# Nanobody design against ribosomal protein bL21

The target is large ribosomal subunit protein bL21 from Clostridium perfringens.

Target sequence: MYAVLTTGGKQYRVQEGDVLFVEKLNAEVDSTVELTEVLAVAKDGEIKVGAPVVEGAKVVAKVLAQGKAKKVVVFKYKRKKDYRRKNGHRQPYTKIVIEKIEA

Starting nanobody (VHH), numbered sequentially along the chain: EVKLVESGGGLVQPGGSLRLSCAASGGSFRYAWIGWYRQTPGKQRDLVADIFNTGNINYGDSVKGRFTISRDNTKNTVYLQMNSLKPEDTAVYYCARRERIVSPDGPEDIFYWGQGTQVTVSS

Modelled complex:
Amino acid sequence: MYAVLTTGGKQYRVQEGDVLFVEKLNAEVDSTVELTEVLAVAKDGEIKVGAPVVEGAKVVAKVLAQGKAKKVVVFKYKRKKDYRRKNGHRQPYTKIVIEKIEA
Amino acid sequence: EVKLVESGGGLVQPGGSLRLSCAASGGSFRYAWIGWYRQTPGKQRDLVADIFNTGNINYGDSVKGRFTISRDNTKNTVYLQMNSLKPEDTAVYYCARRERIVSPDGPEDIFYWGQGTQVTVSS
Repeated sequence: MYAVLTTGGKQYRVQEGDVLFVEKLNAEVDSTVELTEVLAVAKDGEIKVGAPVVEGAKVVAKVLAQGKAKKVVVFKYKRKKDYRRKNGHRQPYTKIVIEKIEA
Repeated sequence: EVKLVESGGGLVQPGGSLRLSCAASGGSFRYAWIGWYRQTPGKQRDLVADIFNTGNINYGDSVKGRFTISRDNTKNTVYLQMNSLKPEDTAVYYCARRERIVSPDGPEDIFYWGQGTQVTVSS
């Protein structure tokens, strides 16, 4: 089961347990947020596609941190250990974890 | 920071049972996949089982039906009940916390590992 959601002008294909760094959300650390801009939900081999959003769908997430911009670069794991923190922090972001996808 | 402490390993006869414990501290216990991987010499670490706070569980094919993973959120502890043990289950068992980070460039897994506990199944 996955959902495609939009926040901060970007799309994310998410599953429960995924961690995202998104454009700042106005929410406190440890609070729960509901992301309702859900463009698609895939469940049991079926895909519901919104026009533009899937009615009644939401993604429930927990706010883990608020911080300054961090670029996350996808690494091929077998290379340099320090590579993962190449570009420091530049823009406000919110770190969230996906707790539940409700469709 | 993130710290994982395994216990419960040991020597057991084929057909026997063993229960592993993993005490977790640092970082949010409720917001990560926590589970067990095992490794024999010269091989890669293979998933045995992991569990997320919503009750979602994954098992490796070779242990499905014999092993049961569970969690106690009040003790920040994950357990692996191993039944019907076989000699091929002999390995070092590592507790691991996995964060899956999703970005426009794709998913990335970040692992935090314990020191491991030896399980030996021998007659």

All structures and binding outcomes here are computed predictions, with no experimental measurement behind them.

## 1. S28N/N53L

Binder S28 in CDR1 becomes asparagine, and N53 in CDR2 becomes leucine. Neither original residue has a steady contact with the target.

Predicted affinity is about the same, so the starting design remains the current lead. Neither new side chain engages the target, although the pose shifts and binder Y31 gains contact with target E99.

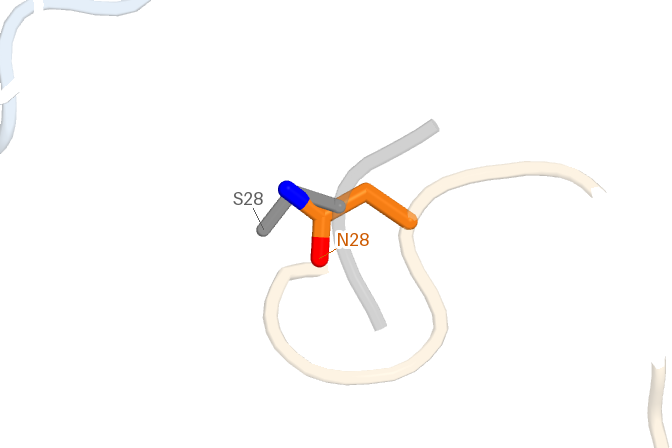
S28N, with no target residue near enough to draw; close-ups show the old side chain in gray, the new one in orange and target residues in blue. Dashes in these pictures mark polar contacts in a single prediction; the text follows the consensus of the predictions, so the two can differ.

## 2. S103G

This substitution removes the side chain of binder S103, a CDR3 residue with no regular partner on the target.

The mutant ranks worse and is dropped. It cannot be placed confidently on the target, so no contact accounts for the loss. Glycine allows more backbone motion and may loosen the loop beside binder V102, which hydrogen-bonds to the backbone of target V19.

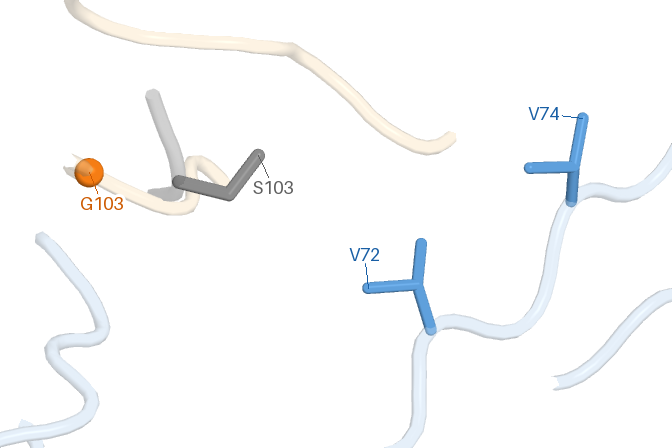
S103G, with target V72 and V74.

## 3. R100N/S103L

Both substitutions lie in CDR3. Binder R100 rests against target D18, forms a salt bridge with it and shares a backbone hydrogen bond with target V19. Binder S103 has no stable contact.

Predicted affinity falls sharply, and the pair is discarded. No reliable pose emerges. Asparagine is shorter than arginine and uncharged, so loss of the salt bridge is a plausible cause, but the leucine may also contribute.

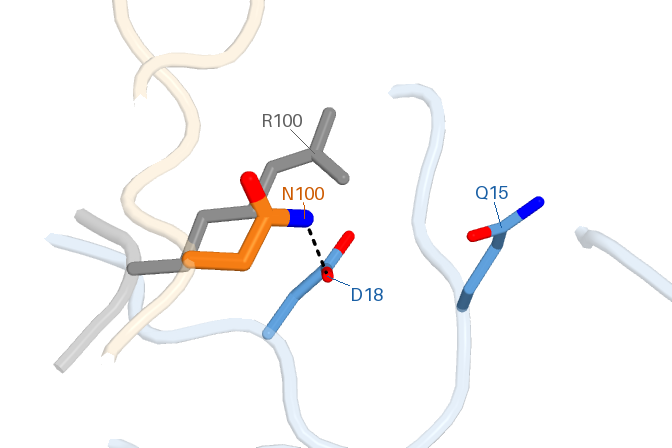
R100N, with target Q15 and D18.

## 4. G106P

Proline, which restricts the backbone, replaces binder G106, a CDR3 residue that makes no lasting target contact.

Computed binding is essentially unchanged, and the current lead stays. P106 does not engage the target either, but the pose moves. Binder S103 now lies against target Y12 and L20 and forms a backbone hydrogen bond with target F21, while binder R100 loses its packing against target D18. These gains and losses may offset each other.

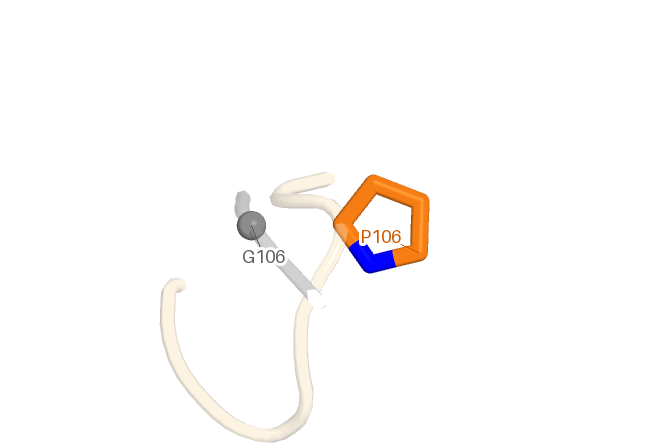
G106P, with the old binder laid onto the new pose and no target residue close enough to draw.

## 5. S103E/G106W

This mutant puts a negative charge at binder S103 and a large aromatic ring at G106. Neither CDR3 position touches the target consistently in the current lead.

The pair is predicted to impair binding and is set aside. Its pose is too uncertain to assign contacts. The loop may accommodate the charge or the added bulk poorly, but the two effects cannot be separated.

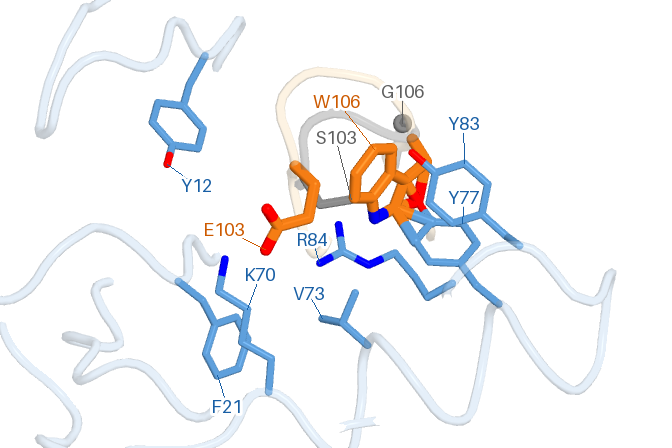
S103E/G106W, with target residues including Y12, F21, K70 and R84.

## 6. F52N

Binder F52 in CDR2, whose ring sits against target G17 and V97, becomes a small, polar asparagine.

Computed binding goes down, so F52 is kept. The mutant has no dependable pose. A glycine and a valine offer a surface suited to a flat, nonpolar ring, and asparagine probably cannot reproduce that fit.

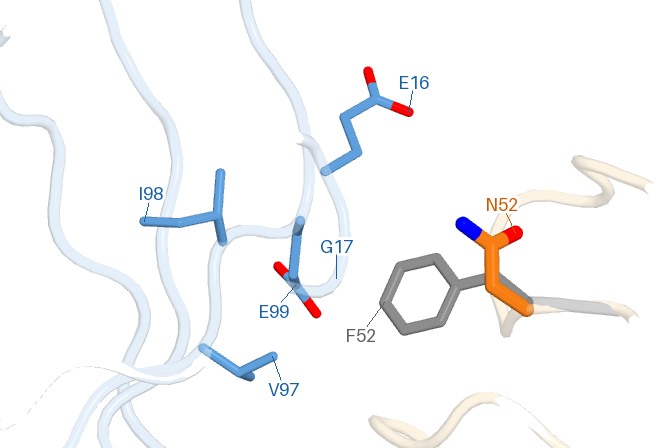
F52N laid onto the earlier design's pose, with target E16, G17, V97, I98 and E99.

## 7. D105R

This substitution reverses the charge of binder D105, a CDR3 residue without a steady target partner.

The mutant ranks about level with the current lead and is not adopted. R105 finds no partner either, which suggests that charge at this point in the loop matters little.

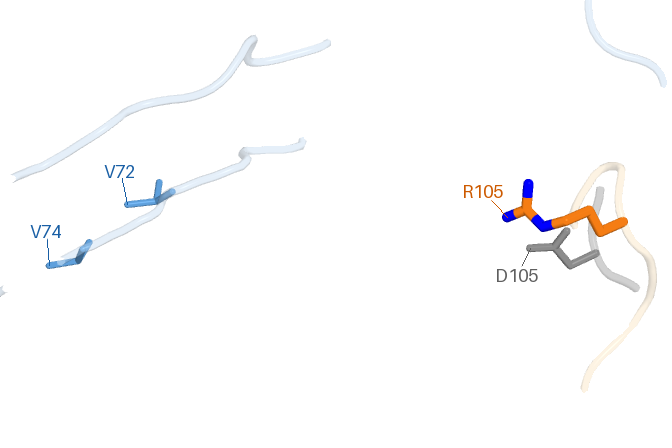
D105R, with target V72 and V74.

## 8. Y31M/V102F

Binder Y31 in CDR1 lies across target K62, L64 and V97. Binder V102 in CDR3 fits against target D18 and L20 and makes a backbone hydrogen bond with target V19.

The combination is expected to reduce affinity greatly and is rejected. No trustworthy pose is available. Valine favors an extended backbone, so the bulkier phenylalanine could crowd the pairing with the target strand. Loss of the tyrosine ring could matter as well.

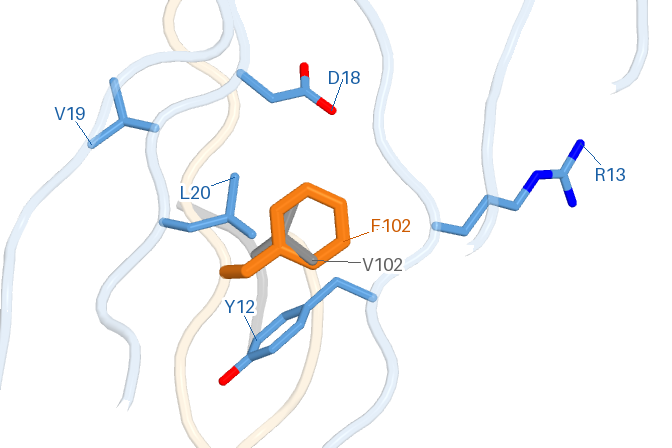
V102F, with target Y12, R13, D18, V19 and L20.

## 9. P107A/I110Y

Further along CDR3, binder P107 becomes alanine and I110 becomes tyrosine. Neither is in regular contact with the target beforehand.

Predicted affinity rises, and this mutant becomes the current lead. A107 and Y110 also lack steady contacts, so the interface does not explain the gain. One or both may help the loop adopt its bound shape.

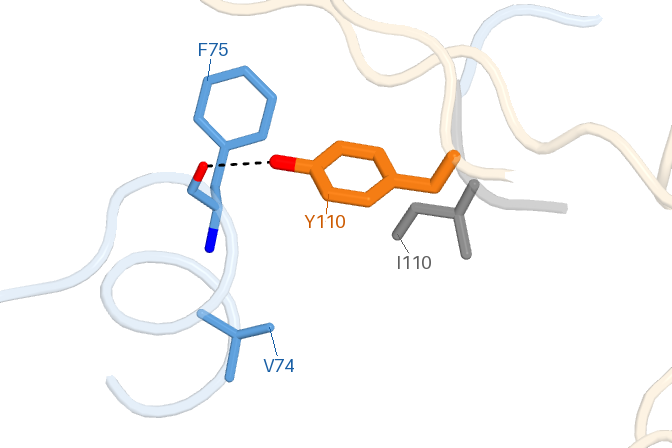
I110Y, with target V74 and F75.

## 10. I34M/Y112R

On the P107A/I110Y background, binder I34 in CDR1 becomes methionine and Y112 in CDR3 becomes arginine. Neither original residue holds a target contact.

The pair is predicted to improve binding and is carried forward into the current lead. The new residues have no stable contacts of their own, but binder T54 now meets target E99. The effect is probably indirect, perhaps through how the loops are supported, and cannot be assigned to either substitution alone.

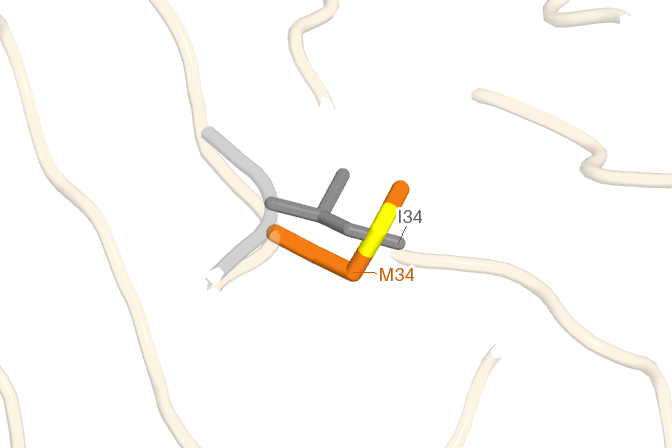
I34M, with no target residue within drawing distance.

## 11. F52Y/S103Y

Tyrosine replaces both binder F52, which covers target G17 and V97, and binder S103, which in the current lead just grazes target Y12 and V74.

The mutant ranks worse and is not kept. In a shifted pose, Y52 has no steady contact and Y103 only brushes target Y12. Binder T54 leaves target E99, and binder N56 loses its hydrogen bond to target E16. Binder Y31 and V102 pick up target E99 and Y12, respectively. The added hydroxyl at position 52 may fit poorly and dislodge CDR2, though Y103 could share responsibility.

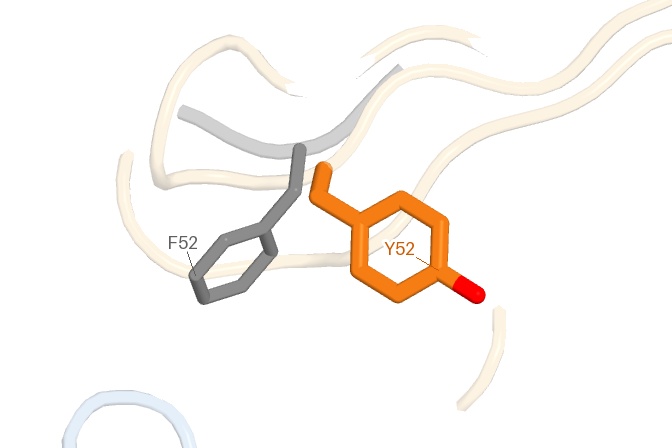
F52Y, with the old binder superposed on the new pose and no target residue near enough to show.

## 12. S28N

The CDR1 substitution from the first mutant returns alone. Binder S28 still has no consistent target contact.

Predicted affinity hardly moves, and serine stays. N28 makes only a glancing contact with target L64, apparently too peripheral to matter.

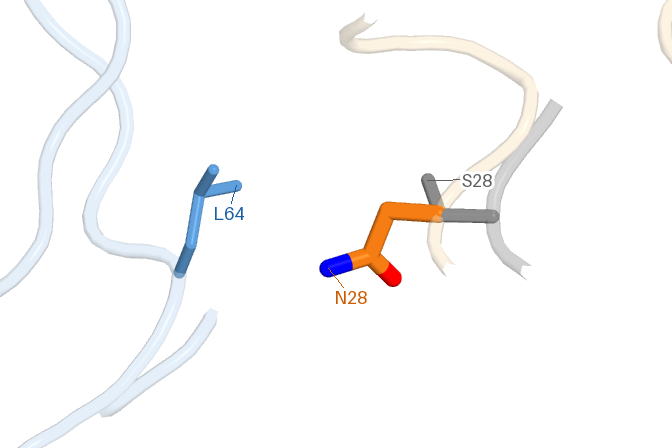
S28N, with target L64.

## 13. P104F

Binder P104 in CDR3 nestles against target K10 and Y12 in the current lead. It is changed to phenylalanine.

The substitution is expected to reduce affinity, so proline is retained. F104 keeps the contact with target K10 but loses Y12. Proline's compact ring often sits well against tyrosine and also constrains the backbone, and the larger side chain likely gives up both advantages.

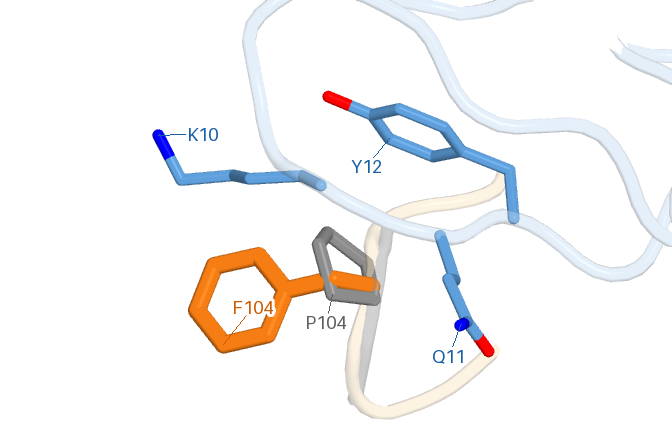
P104F, with target K10, Q11 and Y12.

## 14. Y31M/S103L

Two substitutions previously tried with other partners are combined. Binder Y31 contacts target K62, L64 and V97, while binder S103 lightly touches target Y12 and V74.

Computed binding goes down, leaving the current lead in place. M31 reaches the same residues as tyrosine, L103 skims target Y12, and binder V102 gains contact with that tyrosine too. The contacts therefore do not explain the decline. Methionine may cover the patch less well than a ring, or the loop may prefer serine at 103, as S103G suggests.

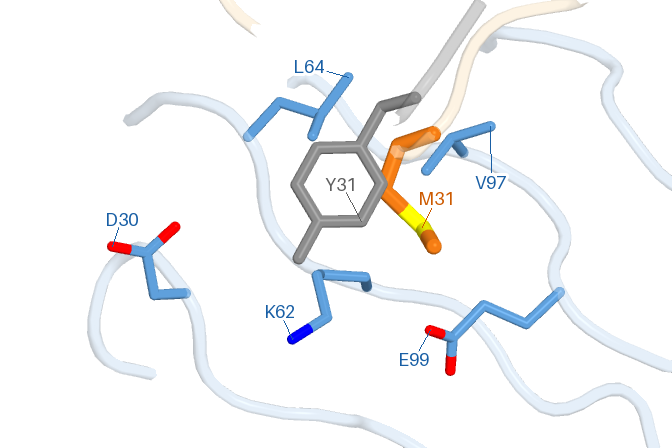
Y31M, with target D30, K62, L64, V97 and E99.

## 15. F52G/I101W

This mutant removes the binder F52 ring from target G17 and V97. It also enlarges binder I101, a CDR3 residue resting on target V19 and F21.

Predicted affinity falls, and neither substitution is kept. W101 retains the partners of isoleucine, but G52 has none and the pose shifts. The binder T54 contact with target E99 and the binder N56 hydrogen bond to target E16 disappear. Binder Y31 leaves target L64 and gains packing and a hydrogen bond with target E99. The CDR2 losses echo F52Y/S103Y, suggesting that phenylalanine seats this loop, although a cost from tryptophan cannot be excluded.

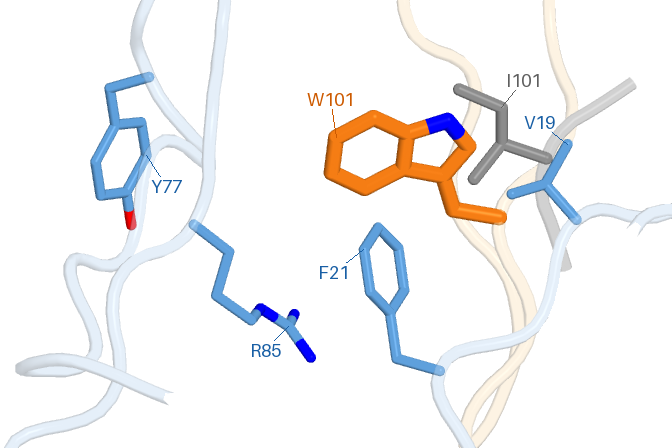
I101W, with target V19, F21, Y77 and R85.

## 16. N53L

Binder N53 in CDR2, which now makes marginal contact with target E99, becomes leucine with no accompanying substitution.

The change is expected to enhance affinity, and the mutant becomes the current lead. L53 packs against target E99, while binder T54 gives up that contact. Leucine probably lies along the nonpolar stem of the glutamate. In the neutral S28N/N53L mutant, L53 has no steady contact, so its benefit may depend on the substitutions adopted since then.

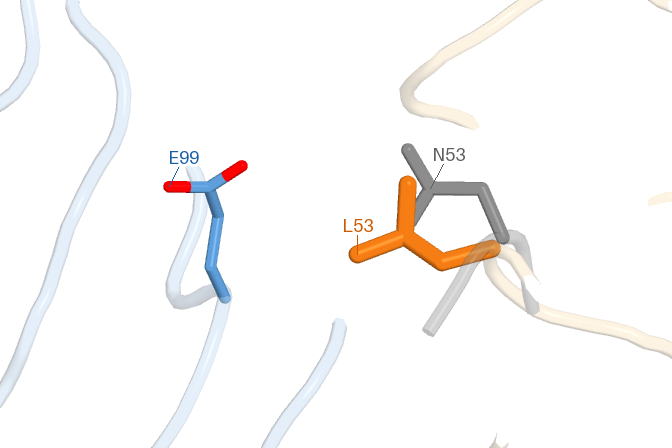
N53L, with target E99.

## The resulting design

The best design carries I34M/N53L/P107A/I110Y/Y112R. It ranks far better than the start in predicted binding, and its interface is modelled with confidence.

Final sequence: EVKLVESGGGLVQPGGSLRLSCAASGGSFRYAWMGWYRQTPGKQRDLVADIFLTGNINYGDSVKGRFTISRDNTKNTVYLQMNSLKPEDTAVYYCARRERIVSPDGAEDYFRWGQGTQVTVSS

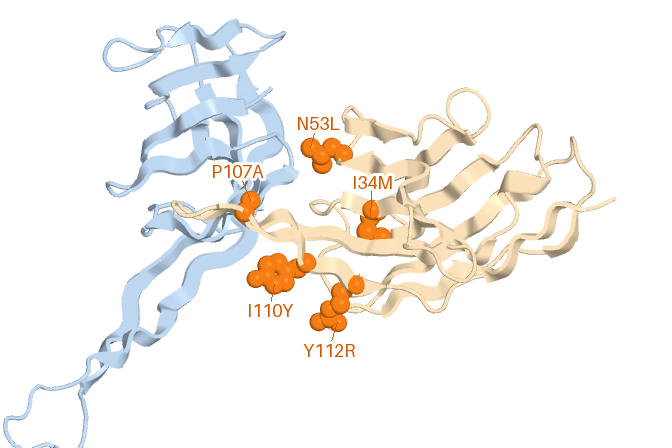
The whole final complex, with the target in pale blue, the binder in pale orange and side chains that differ from the start as orange spheres.

## What this target wants from a binder

The predictions favor a CDR3 that runs along the target strand around V19, held by backbone hydrogen bonds from binder R100 and V102. This stretch offers a positive side chain at 100 for target D18, a hydrophobic one at 101 for target V19 and F21, and a compact one at 102 for target D18 and L20. These positions are only changed in pairs, so their individual needs are inferred. Proline is favored at binder 104, against target K10 and Y12. The binder's own E99, never varied, touches target V19 and forms a salt bridge with target K95.

In CDR2, the predictions favor phenylalanine at 52, over target E16, G17 and V97, and leucine at 53 where it can reach target E99. Binder N56 adds a hydrogen bond to target E16. In CDR1, W33 meets target G17, and tyrosine appears the safer choice at 31 for target K62, L64 and V97.

The predictions argue against replacing binder F52 or S103, since every mutant that does so ranks worse, though most carry a second substitution. They also caution against removing the charge at 100 or adding bulk at 102 or 104. The changes tried at binder 28 and 105 make little difference. P107A/I110Y and I34M/Y112R are favored as pairs despite having no steady target contacts, so residues outside the contact surface also deserve attention.